# Side-chain swaps in a minibinder for a Bacillales group-specific protein

Target, group-specific protein from Bacillales: MGHIQTYDWTRNEQASAAKSLREIGIQEKRAVLDADHIIVLLPAGKGSHVELGLALGQGKKVHLYSPNEDVHHLENTTTFYHLPEVDLFIGTLDELIERISIFAT

Starting binder: MSEREKREEKKIELIARLRASGVLANAEVFDAIGYTIEEMEEKVDALVELMRRSEERNRPKDPKYQIKPYGPQTPEELEEYARVLKAQQQ

Co-folded model of the target and the binder:
């Protein structure tokens, strides 16, 4: 069903584009609000940082992953990465998966 | 399509799968860790399954409170979702 094409509200092309943006936004918001915990993989984009804020505002546990130490450098970090409810982990994705698997058991 | 373009297209597809499972990421993560496409897909499969298992354990059985399946249901919807995610990650 549909794909993003042009700003034209015709049946499939425009309705599908608008529906996709709105529907995706609704679904992404619901997923954050309904989740018991959130995983954020750094480096992340604008949308992921908005969603991080939603999770923090709900008091959720956040698993924040970085593949390297850049997250500790002032030009690459934000104060929100270092909050107590944020489990900042640096390592490999295998190590992250193992870390989260213990939590989910 | 060049190998670089194929890799970029695959990265976006994998990010769409991660985000649909509640793992917030953009395509840059795979470049930062230096994985091959096969390694990326393997780890995404593992993360998606991990989140699916967690969701299943915590979800109410009442359909009223169940979350509708996330993300694209057809190949065309997947392409659209991926394009939107790419734009959102700018």
């Amino acid at each position: 069903m549909g794909h993003i094409q042009t700003y034209d509200w015709t049946r499939n092309e425009q309705a599908s584009a608008a529906k996709s943006l709105r529907e995706i936004g609704i679904q992404e918001k619901r997923a954050v609000l309904d989740a018991d915990h959130i995983i954020v993989l750094l480096p992340a984009g604008k949308g992921s940082h908005v969603e991080l804020g939603l999770a923090l505002g709900q008091g959720k546990k956040v698993h924040l992953y970085s593949p390297n130490e850049d997250v500790h450098h002032l030009e690459n970090t934000t104060t929100f990465y270092h909050l107590p409810e944020v489990d900042l982990f640096i390592g490999t994705l295998d190590e992250l998966i193992e870390r989260i698997s213990i939590f989910a058991t | 399509m060049s190998e670089r373009e194929k890799r970029e297209e695959k990265k976006i597809e994998l990010i769409a799968r991660l985000r649909a499972s509640g793992v917030l990421a953009n395509a840059e993560v795979f470049d930062a860790i230096g994985y091959t496409i096969e390694e990326m897909e393997e780890k995404v499969d593992a993360l998606v399954e991990l989140m699916r298992r967690s969701e299943e354990r915590n979800r109410p059985k009442d359909p009223k409170y169940q979350i509708k399946p996330y993300g694209p249901q057809t190949p065309e919807e997947l392409e659209e979702y991926a394009r939107v995610l790419k734009a959102q990650q700018q």

All structures and binding effects here are computed, and none has been tested experimentally.

## Val23Ile + Ala32Leu + Val84Arg

Q: In the starting binder, our first reference, Val23 touches target Ile39 and Leu41, Ala32 touches Pro43, and Val84 touches Leu21 and Ile24. What do these swaps do?

A: Predicted binding is reduced. Ile23 and Leu32 keep their partners, but Arg84 finds no steady contact and the pose shifts. Placing charge against a hydrophobic patch may contribute.

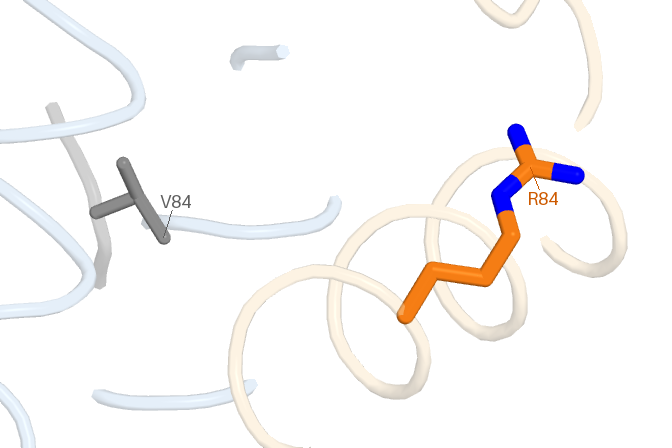
Val84Arg, with the old binder overlaid on the new pose; close-ups show old side chains gray, new ones orange and any target residues blue. Here and below, any dashes link polar atoms that lie close in one sampled model; the text follows the consensus of the predictions, so the two can differ.

## Leu24Ile

Q: Binder loop residue Leu24 contacts target Ile38, Val40 and Glu51 and forms backbone hydrogen bonds with Ile39 and Leu41. How does its isomer fare?

A: Predicted binding is essentially unchanged, and the reference stays. Ile24 trades Ile38 for Ser48 while preserving the backbone pairing, probably an even exchange.

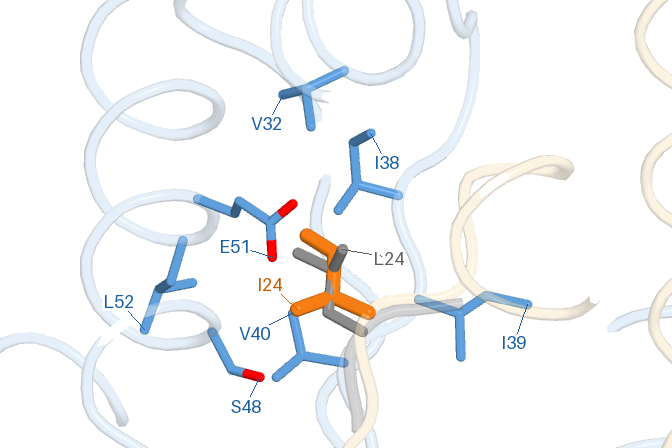
Leu24Ile beside target Ile38, Val40, Ser48 and Glu51.

## Lys43Leu

Q: Lys43, in binder helix 3, rests against target Leu93 and forms a salt bridge with Asp94. What happens with leucine?

A: The swap reduces predicted binding. Leu43 retains only the Leu93 contact, suggesting that the charge pair matters.

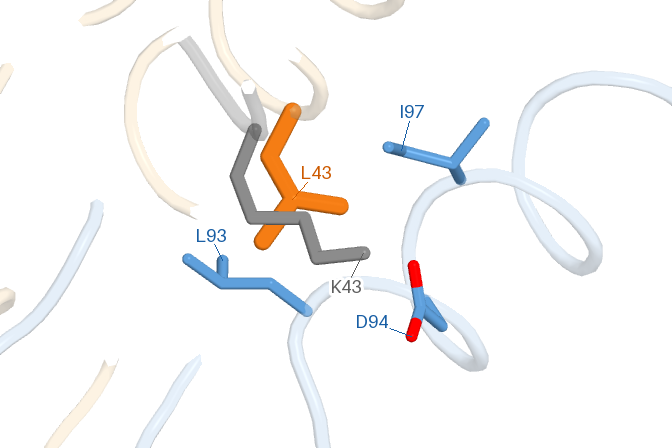
Lys43Leu with target Leu93 and Asp94.

## Glu28Phe + Ile33Phe + Glu80Tyr

Q: Binder Glu28 meets target Pro43; Ile33 meets Tyr65, Pro67 and Leu93; Glu80 hydrogen-bonds to Ser20. What if all become aromatic?

A: Predicted binding is reduced. Phe28 keeps Pro43, Phe33 loses Leu93, and Tyr80 leaves Ser20 for Ile24 and the Ala17 and Lys19 backbones. Either loss could contribute.

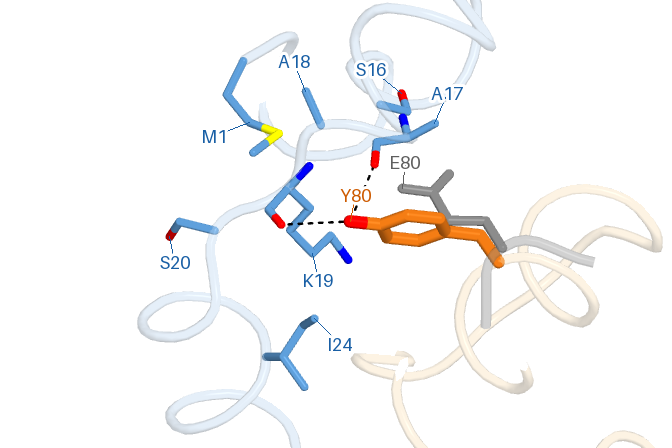
Glu80Tyr near target Ala17, Lys19 and Ser20.

## Ile33Val

Q: In binder helix 2, Ile33 lies against target Tyr65, Pro67 and Leu93. What does removing one carbon do?

A: Predicted binding is improved, making this design the reference. Val33 keeps Tyr65 and Leu93, while binder Met40, Ala46 and Tyr70 gain contacts with target Leu93, Ile97 and Asp34, respectively. The smaller residue may let its neighbors settle closer.

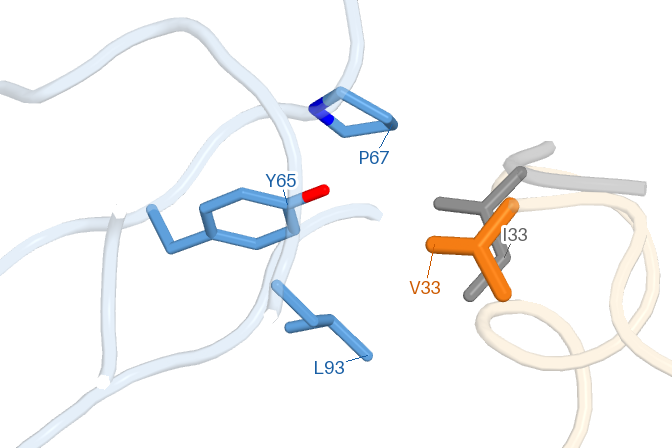
Ile33Val among target Tyr65, Pro67 and Leu93.

## Val23Tyr + Leu24Trp + Tyr81Arg

Q: Binder Val23 and Leu24 line the target's Ile38–Leu41 strand, and Tyr81 contacts target Ile24 and Glu28. How does this design compare?

A: Its predicted binding is reduced. Tyr23 reaches Ile100, Trp24 hydrogen-bonds to Glu51, and Arg81 pairs with Glu28. However, the pose shifts and binder Arg19 loses its salt bridges and hydrogen bond, perhaps through crowding or competition.

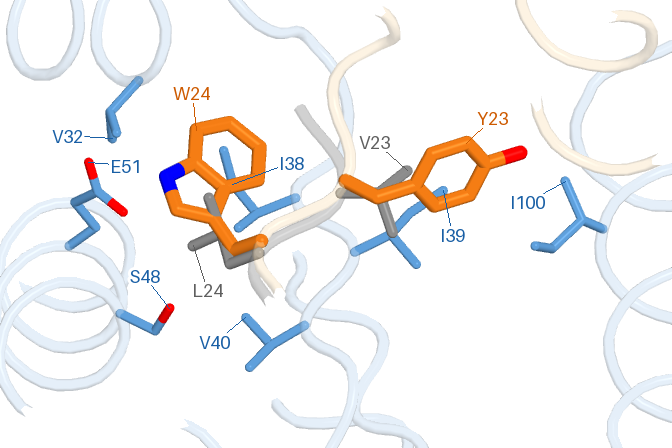
Val23Tyr + Leu24Trp with target Ile39, Glu51 and Ile100.

## Arg19Leu

Q: From binder helix 1, Arg19 forms salt bridges with target Glu28 and Glu51 and hydrogen-bonds to Ser48. What follows from leucine here?

A: Predicted binding is reduced. Leu19 merely grazes Glu28, and binder Gly22 loses its backbone bond to target Ile39. This acidic patch appears to need positive charge.

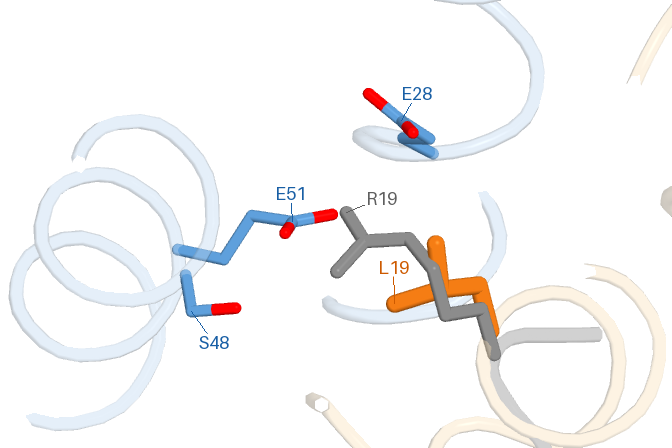
Arg19Leu facing target Glu28, Ser48 and Glu51.

## Leu50Ala

Q: Leu50, in binder helix 3, leans on target Ile100 and Ser101. How does alanine compare?

A: It improves predicted binding and joins the reference. Ala50 still touches Ile100, while binder Leu47 and Met51 gain target Leu96 and Ile100, respectively. Less bulk may seat the helix better, although binder Tyr70 loses target Asp34.

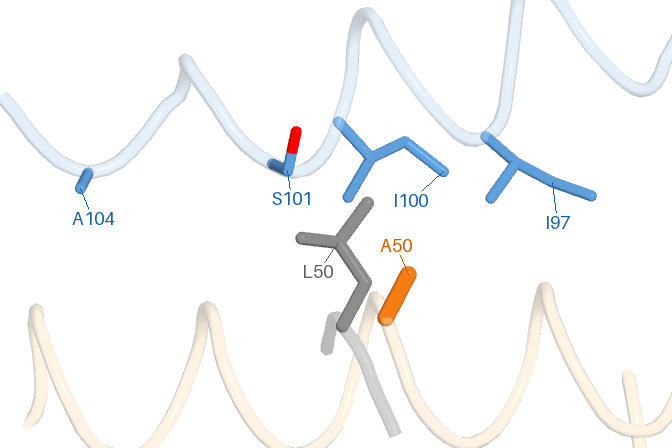
Leu50Ala beside target Ile100 and Ser101.

## Val23Ile + Leu24Ser + Lys43Tyr

Q: Binder Val23 and Leu24 cover the target strand, and Lys43 pairs with target Asp94. What is the combined effect?

A: Predicted binding is reduced. Ile23 keeps its partners; Ser24 hydrogen-bonds to Ser48 and Glu51 but loses Ile38; Tyr43 hydrogen-bonds to Asp94. These bonds may not repay the lost nonpolar contact and salt bridge.

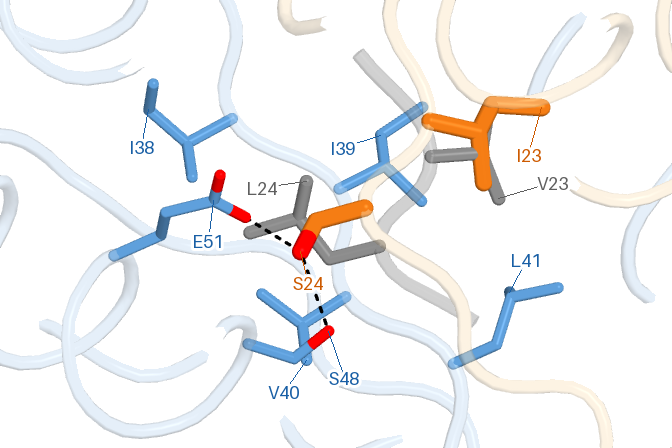
Val23Ile + Leu24Ser along target Ile38–Leu41, Ser48 and Glu51.

## Lys43Val + Arg59Gln + Tyr81Phe

Q: Binder Lys43 pairs with target Asp94, Arg59 has no steady partner, and Tyr81 touches target Ile24 and hydrogen-bonds to Glu28. What do the swaps yield?

A: Predicted binding is greatly reduced. Val43 holds only Leu93, Gln59 remains unengaged, and Phe81 just brushes Ile24. Losing both polar links is a plausible cause.

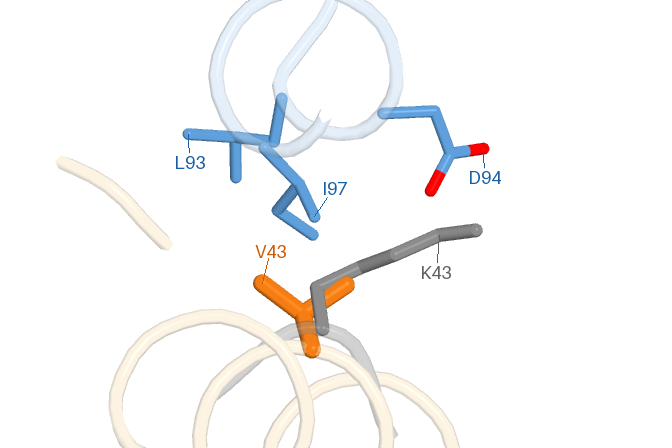
Lys43Val near target Leu93 and Asp94.

## Leu24Ile + Asn26Ala + Ala32Asp

Q: Binder Leu24 lines the target strand, Asn26 hydrogen-bonds to target Gly45 and Ser48, and Ala32 touches target Pro43. How does this combination fare?

A: It reduces predicted binding. Ile24 keeps the backbone pairing, Ala26 loses its hydrogen bonds, and Asp32 leaves Pro43. Because Leu24Ile alone was tolerated earlier, the other swaps are likelier causes.

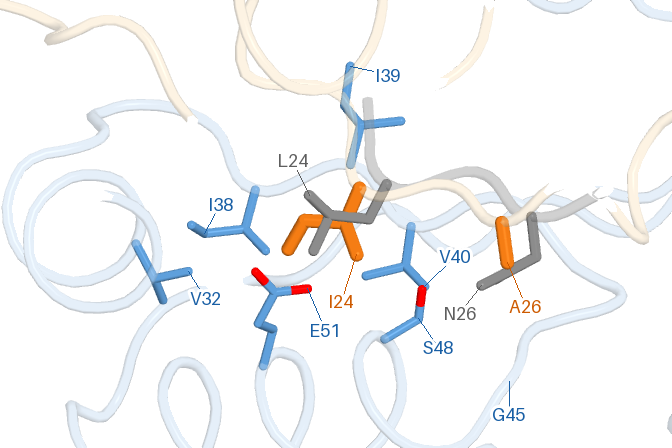
Leu24Ile + Asn26Ala with target Val40, Gly45 and Ser48.

## Val23Ile + Asn26Ser + Tyr70Leu

Q: In the binder's loops, Val23 contacts target Ile39 and Leu41, Asn26 engages Ala44, Gly45 and Ser48, and Tyr70 now lacks a steady partner. What changes?

A: Predicted binding is improved, and all three swaps enter the reference. Ile23 and Ser26 preserve their contacts, Leu70 meets target Ala31 and Val32, and binder Asp62 and Tyr65 reach target Thr105. Leucine's nonpolar fit may help, but no swap is isolated.

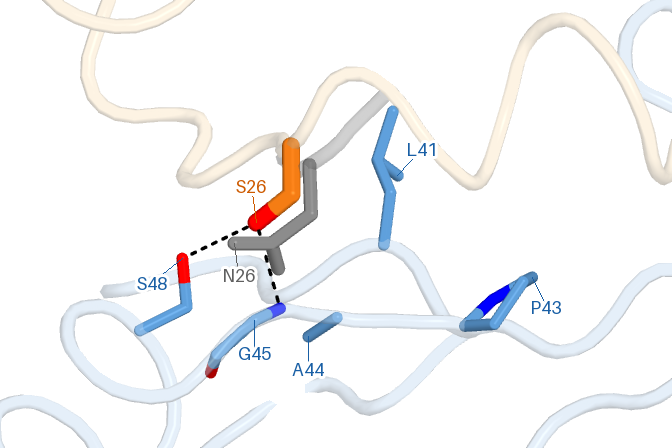
Asn26Ser beside target Ala44, Gly45 and Ser48.

## Ile23Pro + Gln66His + Lys68Tyr

Q: Binder Ile23 touches target Ile39 and Leu41, Gln66 skims Asp36, and Lys68 engages Asp34 and Ala35. What do these loop swaps do?

A: Predicted binding is sharply reduced. No reliable pose emerges, so new contacts cannot be assigned. Proline might distort the segment that pairs with the target strand.

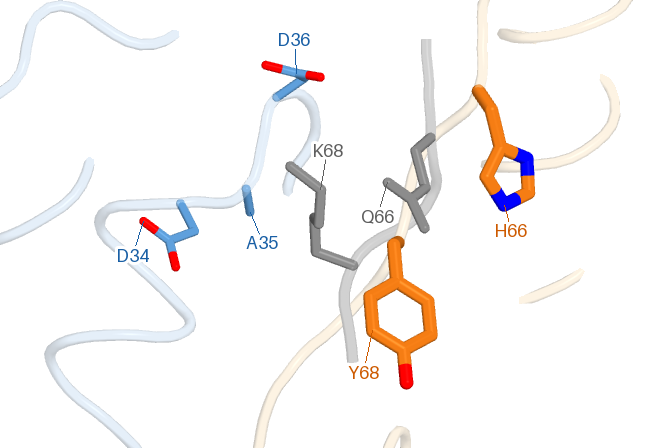
Gln66His + Lys68Tyr overlaid on the reference pose, near target Asp34, Ala35 and Asp36.

## Glu77Ala

Q: Glu77, in binder helix 4, lightly touches target Gln27. What does shortening it do?

A: Predicted binding is about unchanged, so the reference stands. Ala77 has no steady partner, suggesting that the old contact contributes little.

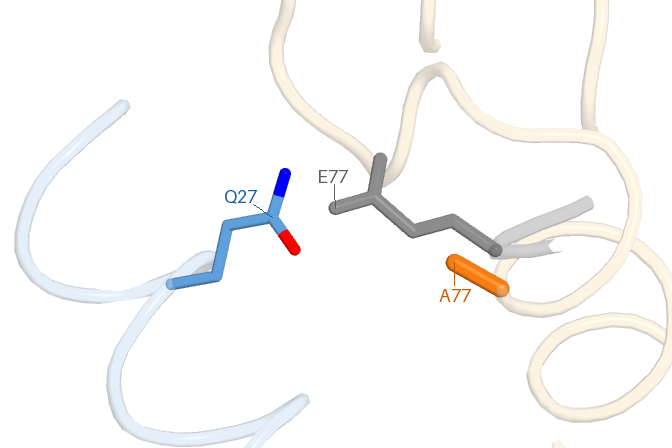
Glu77Ala near target Gln27.

## Glu80Lys

Q: Binder Glu80, also in helix 4, hydrogen-bonds to target Ser20. What follows charge reversal?

A: The swap leaves predicted binding roughly unchanged and is not kept. Lys80 forms a salt bridge with target Glu23, plausibly offsetting the lost bond.

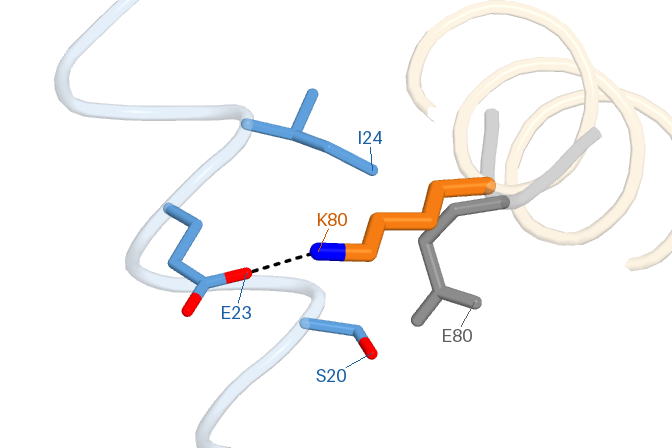
Glu80Lys with target Ser20 and Glu23.

## Ser26Arg

Q: Binder Ser26 touches target Ala44 and hydrogen-bonds to Ser48 and the Gly45 backbone. How does arginine fare?

A: Predicted binding is greatly reduced. Arg26 touches Ala44 and Gly45 but makes neither hydrogen bond. The site seems to suit short polar groups, consistent with the serine, asparagine and alanine designs.

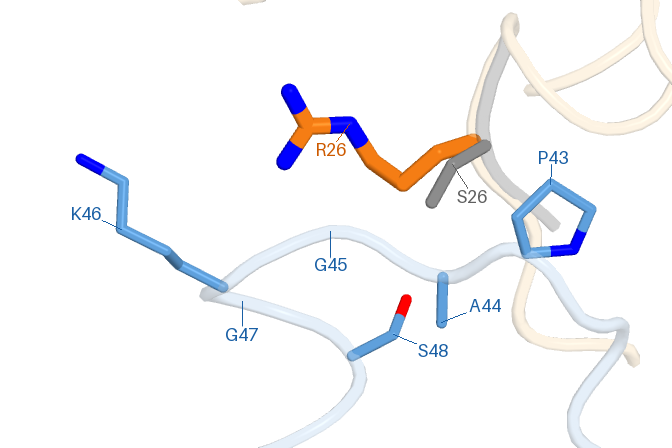
Ser26Arg against target Ala44, Gly45 and Ser48.

## Met51Ala + Arg57Ile + Asn58Asp

Q: In binder helix 3, Met51 contacts target Ile39 and Ile100, while Arg57 and Asn58 hydrogen-bond to backbone near the target's C-terminus. What results?

A: This design's predicted binding is reduced. Ala51 scarcely reaches Ile100, Ile57 touches Ala104, and Asp58 disengages. Lost hydrophobic contact and hydrogen bonds could both matter.

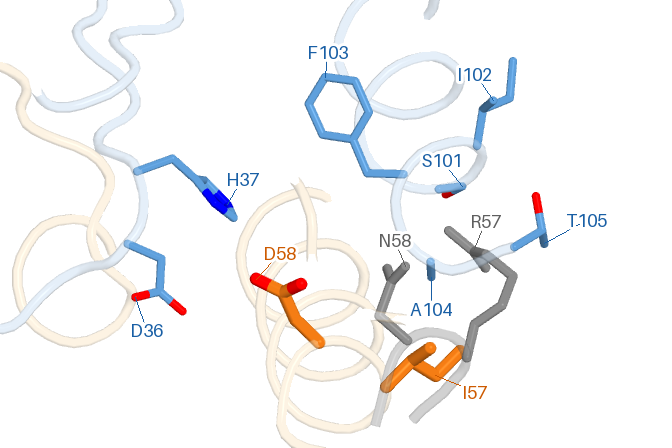
Arg57Ile + Asn58Asp near target Ser101, Phe103 and Ala104.

## Arg57Gln

Q: Binder Arg57 hydrogen-bonds to the backbone of target Ile100 and Ser101. What happens with glutamine?

A: Predicted binding is practically unchanged, and the reference stays. Gln57 only grazes Ser101, so those bonds appear dispensable.

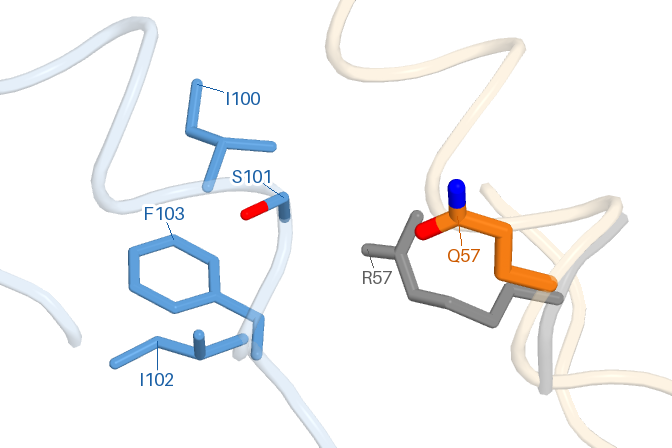
Arg57Gln beside target Ile100 and Ser101.

## What this target wants

The best design carries Val23Ile + Asn26Ser + Ile33Val + Leu50Ala + Tyr70Leu, and its predicted binding is greatly improved over the start.

Final binder: MSEREKREEKKIELIARLRASGILASAEVFDAVGYTIEEMEEKVDALVEAMRRSEERNRPKDPKYQIKPLGPQTPEELEEYARVLKAQQQ

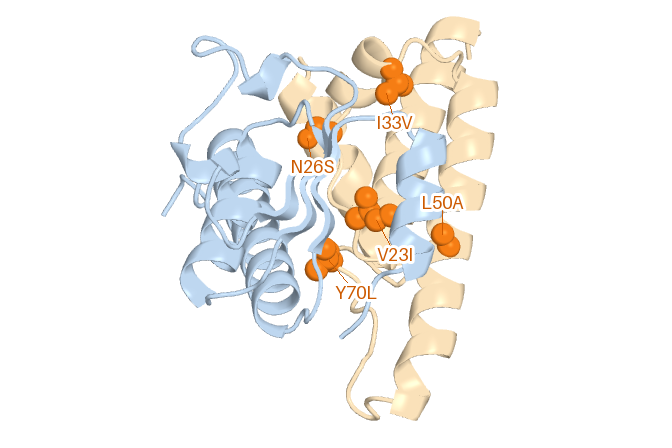
The final complex, with the target pale blue, the binder pale orange and changed side chains as orange spheres.

The predictions favor a binder loop that pairs backbones with target Ile39 and Leu41, carrying aliphatic residues at positions 23 and 24 and a short hydrogen-bonding residue at 26. They also favor positive charges at binder 19, facing target Glu28 and Glu51, and at binder 43, facing target Asp94.

Modest nonpolar side chains suit binder positions 33 and 50. Leu70, Met51 and Val84 cover hydrophobic patches and Tyr81 supplies a hydrogen bond, though their support comes from combined swaps. Binder positions 57, 77 and 80 tolerate the single swaps tried.

The models argue against removing the charges at 19 and 43 or placing arginine at 26 and, less certainly, against proline or large aromatics in the strand-pairing loop.